# A minibinder against the tryptophan-bearing helix of Swi5-dependent recombination DNA repair protein 1

A tryptophan, the only one in the target sequence, projects from a long helix of Swi5-dependent recombination DNA repair protein 1 from the barnacle Amphibalanus amphitrite. Leucines and alanines continue the nonpolar surface on either side of its indole ring, and charged side chains line the edges. A 94-residue minibinder is modelled against this site. All structures and outcomes described here are predictions of a model, and none comes from an experiment.

Target sequence: MQVLALICFAGSLMLARAQHSLPELARLTGCWREAAQQALAELQQRLEARGQPTDMAQLLRHLGIDPHLVRYDTEEQEFLPPNGT

Starting binder sequence: MDFEKLINKIKEALELAKKSGGASSEELKLLQNAAIKVLAILVASEDGEDSEELAKKVKEAIKESMPEEESKEQVEAFEEAVKKVKEAKKKAKQ

Co-folded model of the target and the binder:
Amino acid sequence: MQVLALICFAGSLMLARAQHSLPELARLTGCWREAAQQALAELQQRLEARGQPTDMAQLLRHLGIDPHLVRYDTEEQEFLPPNGT
Amino acid sequence: MDFEKLINKIKEALELAKKSGGASSEELKLLQNAAIKVLAILVASEDGEDSEELAKKVKEAIKESMPEEESKEQVEAFEEAVKKVKEAKKKAKQ
Repeated sequence: MQVLALICFAGSLMLARAQHSLPELARLTGCWREAAQQALAELQQRLEARGQPTDMAQLLRHLGIDPHLVRYDTEEQEFLPPNGT
Repeated sequence: MDFEKLINKIKEALELAKKSGGASSEELKLLQNAAIKVLAILVASEDGEDSEELAKKVKEAIKESMPEEESKEQVEAFEEAVKKVKEAKKKAKQ
């Protein structure tokens, strides 16, 4: 219920002013990368709760998502900062 | 589970996409597709009528948060992802 309401509320906001520069594009890209990282972590957590623990690298492979795209460090087994070095 | 934090990050990302007026970098498009795909899986994992209600709300949010051409593409990708998850759930019950 709370998830549905918030998603619909976010989608109803239409008053944004677009300003594009290279720093703004980088910030937008980082925001979406963080959203992808958090959605992946949530999915992994739900699989574990259902008795299906899944390695994140395996999950990304199954979904066809490049670990580099979402900045997942397979060696350290952790997500890197979405706007990162 | 930190679902409220995830919702806030998705909300923030949708708001920035509206501000950008459809930012077009290839990397950004790939990230949007990935995030929406995983969100579709999360929504489709809900059972029964809750899954259908959530799917309708997500499609409405996509349509309101993106230019029309871009939103049509993302709605189709979302619907396909939901369909695949439901098919996989059906096979797992057999």

In the starting complex, target Trp32 is surrounded by Ala13 and Leu14 of the binder's first helix and by Leu28, Gln32 and Ala35 of its second. Both chains thus have a residue 32 at the interface. Each candidate is made from the current lead, the best design so far, and is compared with it.

## Target Trp32 and its flanks

The first candidate changes binder glutamate 4 to glutamine and alanine 23 to serine, and predicted affinity is essentially unchanged. Glu4 forms a hydrogen bond with target Gln2, whereas Gln4 finds no lasting partner. In the loop after the first helix, Ala23 grazes target His20, Leu25 and Leu28, and Ser23 grazes only the leucines as the binder shifts position. These peripheral contacts appear to count for little, and the starting design remains the current lead.

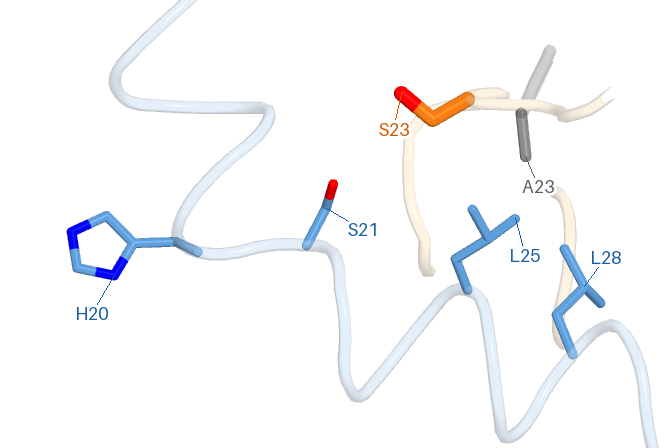
Binder alanine 23 to serine near target His20, Ser21, Leu25 and Leu28, with the old side chain in gray, the new one in orange and target residues in blue. The close-ups each come from a single predicted structure, whose polar contacts are dashed; the text goes by what most predictions agree on, which may be fewer bonds.

Changing binder glutamine 32 to tryptophan is predicted to be severely damaging. The glutamine lies against target Trp32, and with an indole in its place the model cannot position the binder reliably. Aromatic rings often pair well, but this one probably lacks the room. The substitution is discarded.

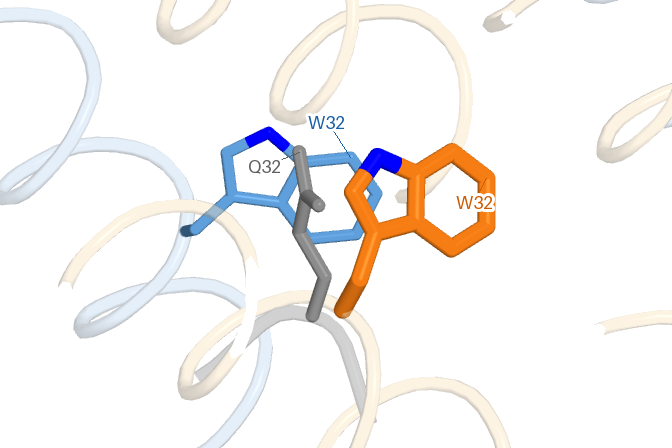
Binder glutamine 32 to tryptophan, shown with target Trp32.

With binder alanine 34 changed to glutamine, predicted affinity falls. The alanine's methyl group rests against target Ile65, while the candidate has no dependable modelled arrangement from which to read new contacts. A longer, polar side chain plausibly fits poorly against this hydrophobic patch, and Ala34 stays.

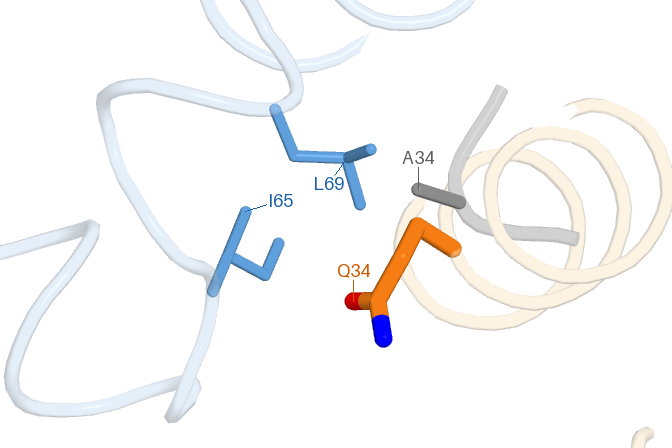
Binder alanine 34 to glutamine, shown with target Ile65 and Leu69.

A candidate combining binder lysine 19 to valine with glutamine 32 to asparagine comes out far behind in the prediction. Lys19 has no regular contact with the target, Gln32 adjoins target Trp32, and after the substitutions the binder's placement is uncertain. Asparagine keeps the amide but is shorter by a methylene, so it may fail to cover the ring. A contribution from Val19 cannot be excluded, and neither substitution is kept.

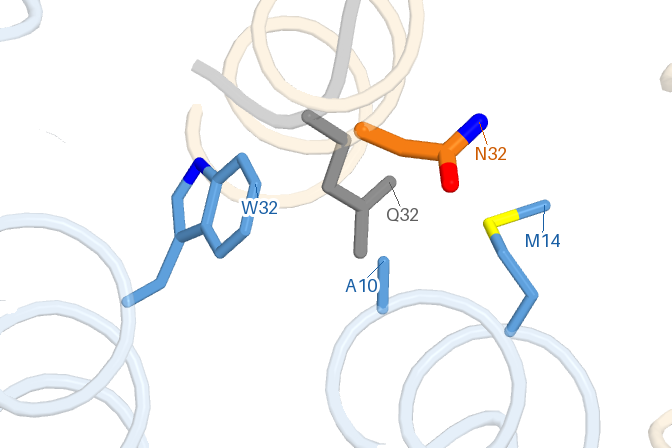
Binder glutamine 32 to asparagine, shown with target Ala10, Met14 and Trp32.

The substitution of binder alanine 13 to valine is predicted to be tolerated. Both side chains lie against target Cys31 and Trp32, although the binder settles differently with valine. The added methyl groups seem to be accommodated without net benefit, so the current lead stands.

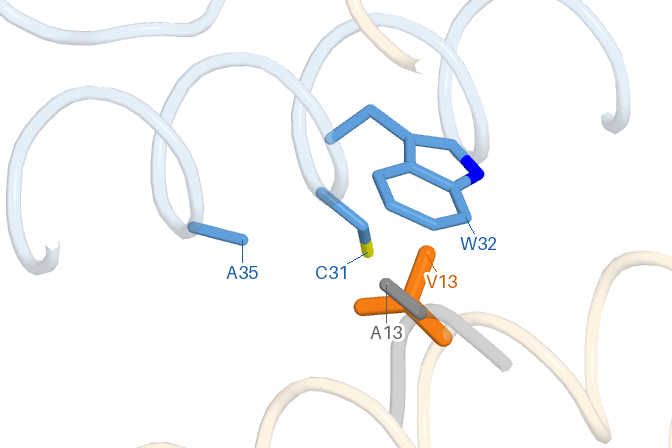
Binder alanine 13 to valine, shown with target Cys31, Trp32 and Ala35.

Predicted affinity rises when binder alanine 35 to valine is paired with glutamate 53 to arginine. Binder Ala35 touches target Trp32 and Ala36, and Val35 keeps both while also reaching target Ala35. The complex readjusts, bringing binder Lys9 against that same alanine. Small target side chains leave space that a valine could fill, which makes improved packing an attractive explanation. Position 53, in the third helix, has no persistent target contact in either form, but the effect of its charge reversal is not tested separately. Both substitutions enter the current lead.

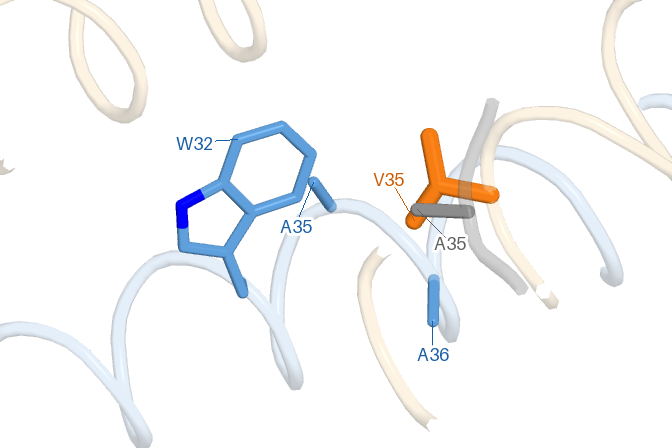
Binder alanine 35 to valine, shown with target Trp32, Ala35 and Ala36.

## The binder's first helix and adjoining loops

Changing binder alanine 23 to isoleucine has a positive predicted effect. Where alanine only brushes target Leu25 and Leu28, isoleucine sits against Ser21, Glu24 and Leu25 at the start of the target helix. A backbone hydrogen bond also appears from binder Ala13 to target Trp32. The larger nonpolar side chain probably spans a gap that alanine, and the serine tried earlier, leave open. Ile23 is carried forward.

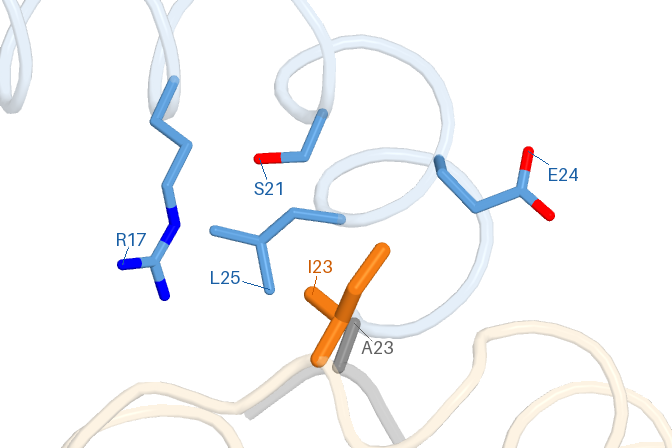
Binder alanine 23 to isoleucine, shown with target Arg17, Ser21, Glu24 and Leu25.

The candidate with binder leucine 6 changed to phenylalanine is less likely to bind, by the model. The leucine fits against target Gln38 and Ala39, whereas the phenylalanine meets the target's own Leu6 in an altered arrangement. Binder Lys9 also loses its salt bridge to target Glu34 and its contacts with Ala35 and Gln38. The ring may be too bulky for the leucine's place, displacing the neighbouring turn of helix. The binder keeps its leucine.

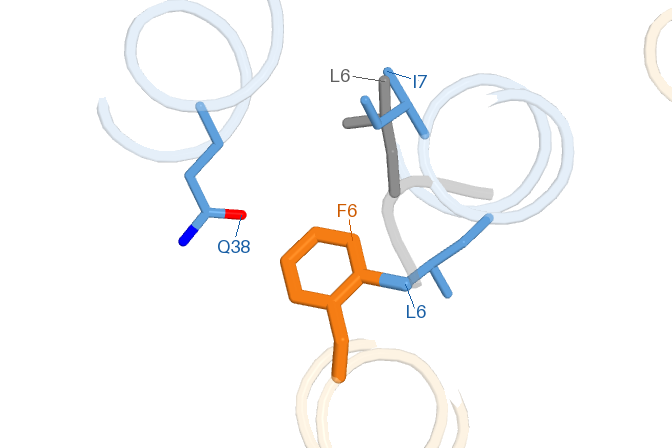
Binder leucine 6 to phenylalanine, shown with target Leu6, Ile7 and Gln38.

When binder leucine 16 to phenylalanine accompanies glutamine 32 to valine, predicted affinity falls sharply. Phe16 retains the leucine's contacts with target Arg27 and Leu28 and adds Glu24, and Val32 still touches target Trp32. The binder moves, however, losing the backbone hydrogen bond from its Ala13 to the tryptophan, along with the contacts of Lys9 with target Ala35 and of Ile23 with target Ser21. The two substitutions cannot be separated, though the earlier results at binder position 32 cast suspicion on the valine. Both are dropped.

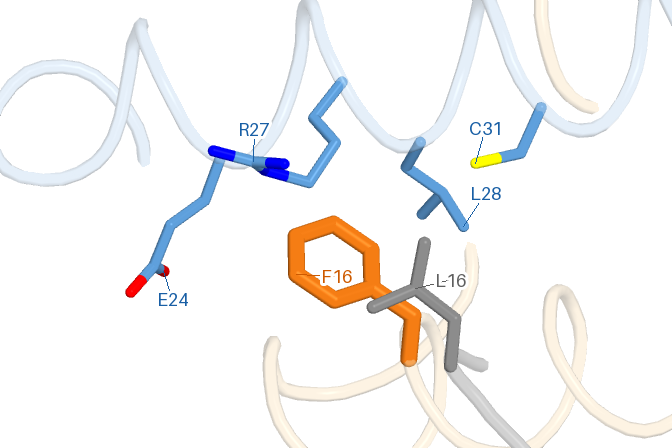
Binder leucine 16 to phenylalanine, shown with target Glu24, Arg27, Leu28 and Cys31.

Near the binder's amino terminus, aspartate 2 to serine is predicted to be advantageous. Asp2 holds a negative charge close to that of target Glu42, while neutral Ser2 makes only glancing contact with it. Relief of repulsion is the likely source of the gain, which comes even though binder Ile23 loses touch with target Ser21. This candidate becomes the current lead.

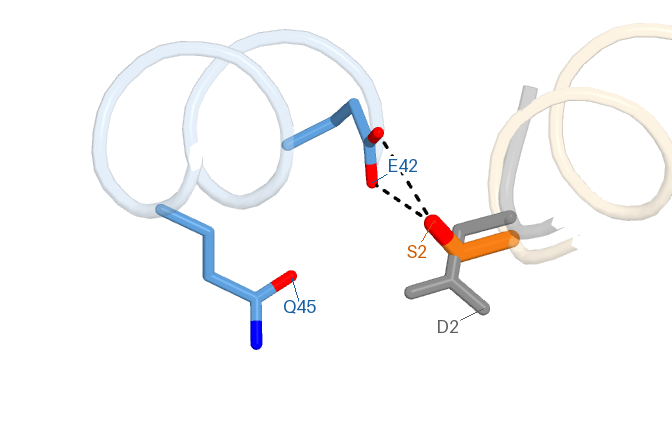
Binder aspartate 2 to serine, shown with target Glu42 and Gln45.

For binder alanine 13 to asparagine, the predicted effect is negative. Ala13 lies against target Trp32 and makes a backbone hydrogen bond to it. Asn13 touches both Cys31 and Trp32 but bonds instead to the backbone of Cys31, and binder Ile23 parts from target Glu24. In this setting, exchanging one hydrogen bond for another may not repay the cost of taking an amide out of water. The current lead is unchanged.

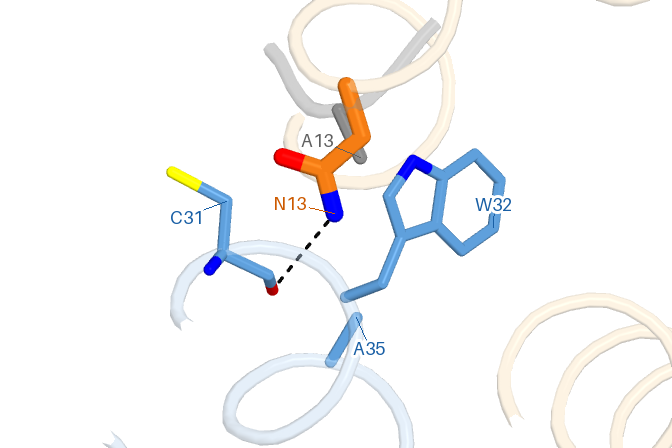
Binder alanine 13 to asparagine, shown with target Cys31, Trp32 and Ala35.

## The edge at target Arg46

The candidate carrying binder leucine 54 to isoleucine comes out behind in the prediction and is set aside. Leu54, in the third helix, just reaches target Arg46, and Ile54 makes no consistent contact. So marginal a loss hardly explains the result. Isoleucine branches closer to the backbone and might disturb the binder's own packing.

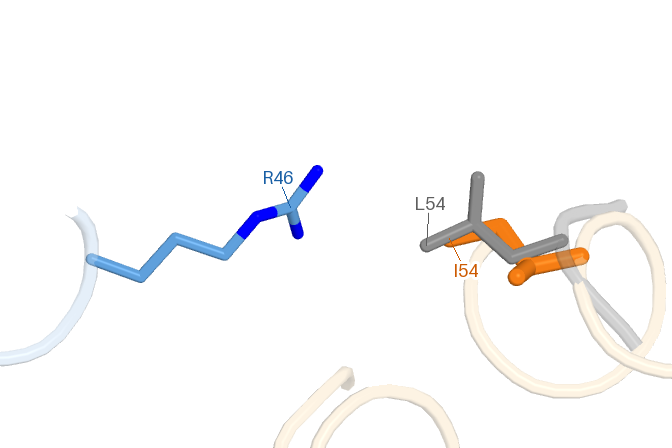
Binder leucine 54 to isoleucine, shown with target Arg46.

Predicted affinity holds about level when binder glutamate 46 is changed to serine. In the current lead this loop glutamate forms salt bridges with target Arg46 and Arg50, which serine replaces with a hydrogen bond to Arg46. Ion pairs exposed to water often contribute little net stability, so a neutral polar partner may suffice. With no gain predicted, Glu46 is retained.

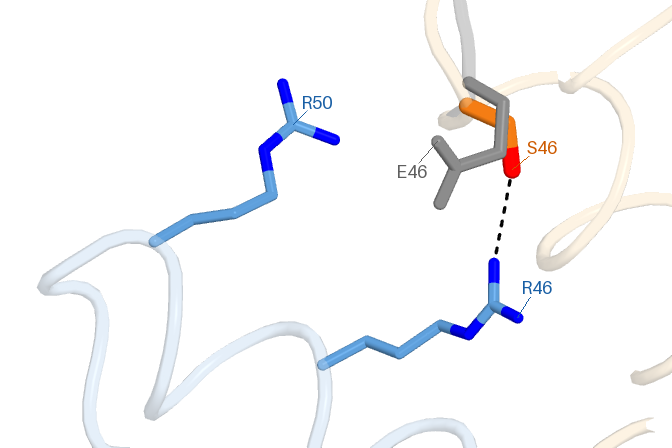
Binder glutamate 46 to serine, shown with target Arg46 and Arg50.

## Along the target helix, from Arg27 to Arg46

Together, binder phenylalanine 3 to leucine and alanine 13 to asparagine make a candidate that is more likely to bind, by the model. Phe3 skims target Glu42 and Arg46, and Leu3 skims only Arg46. Asn13 again trades the backbone hydrogen bond to target Trp32 for a bond to the backbone of Cys31, while touching both residues. Elsewhere, binder Ile10 gains contact with target Trp32 and Ile23 regains Ser21, although Leu16 leaves Arg27.

Asn13 alone is unfavorable in the same parent design, so Leu3 makes the difference between the two candidates, perhaps by letting the first helix seat better. Leu3 is not tested alone, and it remains open whether the asparagine now helps or is merely carried along. Both join the current lead.

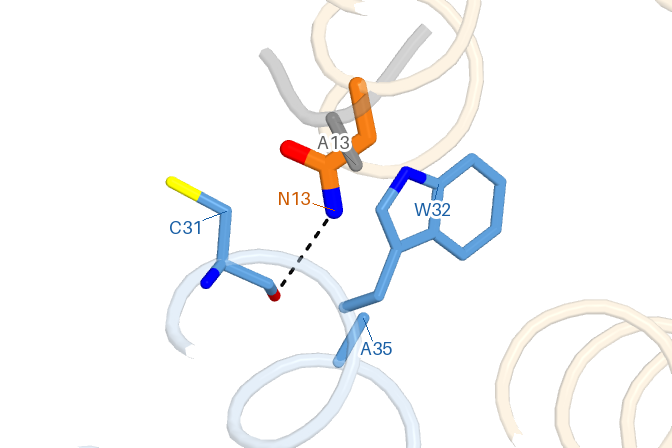
Binder alanine 13 to asparagine, beside target Cys31, Trp32 and Ala35.

The substitution of binder leucine 16 to glutamate is neutral in the prediction. A nonpolar contact with target Leu28 gives way to a salt bridge with target Arg27. At this border between hydrophobic and charged surface, the two interactions seem to be of similar value. Leu16 stays in place.

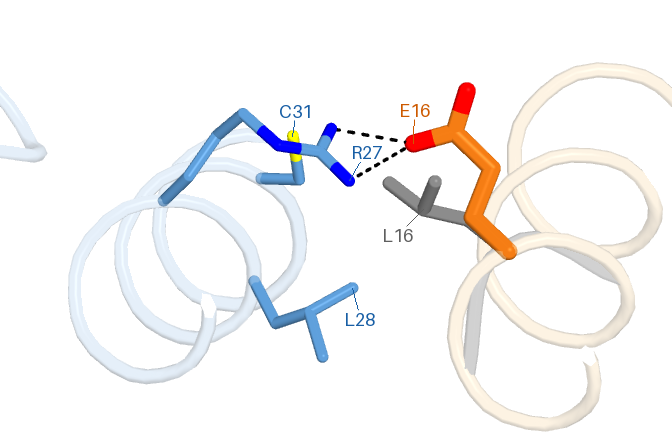
Binder leucine 16 to glutamate, shown with target Arg27, Leu28 and Cys31.

Changing binder valine 43 to isoleucine leaves predicted affinity about where it was. Neither side chain, in the second helix, engages the target steadily. Binder Lys9 recovers its contact with target Ala35 without evident benefit, and the substitution is not adopted.

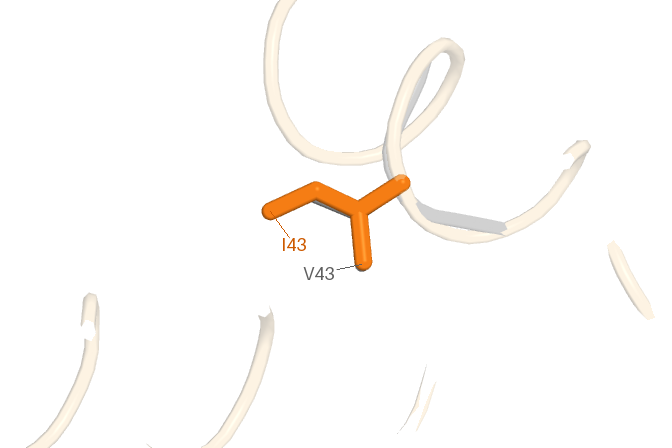
Binder valine 43 to isoleucine, with no target residue near enough to be drawn.

With binder alanine 17 changed to tyrosine, the candidate comes out ahead in the prediction. Ala17 rests against target Leu28, whereas Tyr17 makes only light contact with Leu28 and Trp32. These contacts do not account for the gain, although the ring might help shelter the edge of the hydrophobic patch. Tyr17 is taken into the current lead.

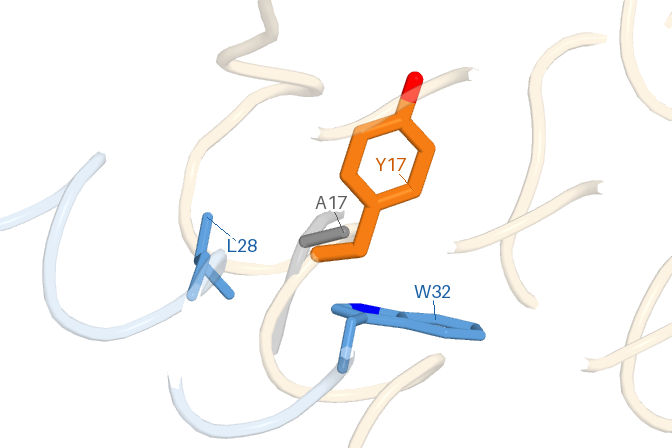
Binder alanine 17 to tyrosine, shown with target Leu28 and Trp32.

## The interface as a whole

The Tyr17 candidate is the best design overall. It comes out far ahead of the starting binder in the prediction, and its interface is modelled with confidence. It differs from the start by Ser2, Leu3, Asn13, Tyr17, Ile23, Val35 and Arg53.

Final binder sequence: MSLEKLINKIKENLELYKKSGGISSEELKLLQNAVIKVLAILVASEDGEDSERLAKKVKEAIKESMPEEESKEQVEAFEEAVKKVKEAKKKAKQ

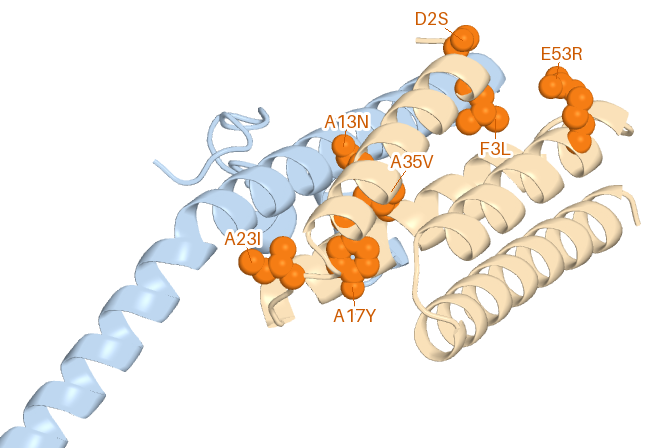
The whole final complex, with the target in pale blue, the binder in pale orange and the side chains that differ from the start as orange spheres.

The predictions favor a binder that closely encloses target Trp32, here with Ile10, Asn13, Leu14, Leu28, Gln32 and Val35. Glutamine is the preferred residue at binder position 32: every candidate that replaces it falls far behind, although only tryptophan is tested alone. Valine suits position 35, with the caveat that it arrives alongside Arg53, and Asn13 is supported only in company with Leu3.

On either side, the modelled interface rests on nonpolar side chains matched to the space available. Toward the start of the target helix, the predictions favor isoleucine at binder position 23 and tyrosine at 17. In the other direction, binder Leu6, Val38, Ile41 and Leu42 cover the target surface from Gln38 to Leu43, while binder Leu30, Leu31 and the small Ala34 meet the patch formed by target Ile65 and Leu69. At the rim, binder Lys9, Glu27 and Glu46 pair with target Glu34, Arg33 and Arg46, respectively, though serine serves about as well at binder position 46.

The predictions disfavor a negative charge at binder position 2 beside target Glu42, a bulky aromatic ring at position 6 or 32, a long polar side chain at 34, and isoleucine in place of Leu54.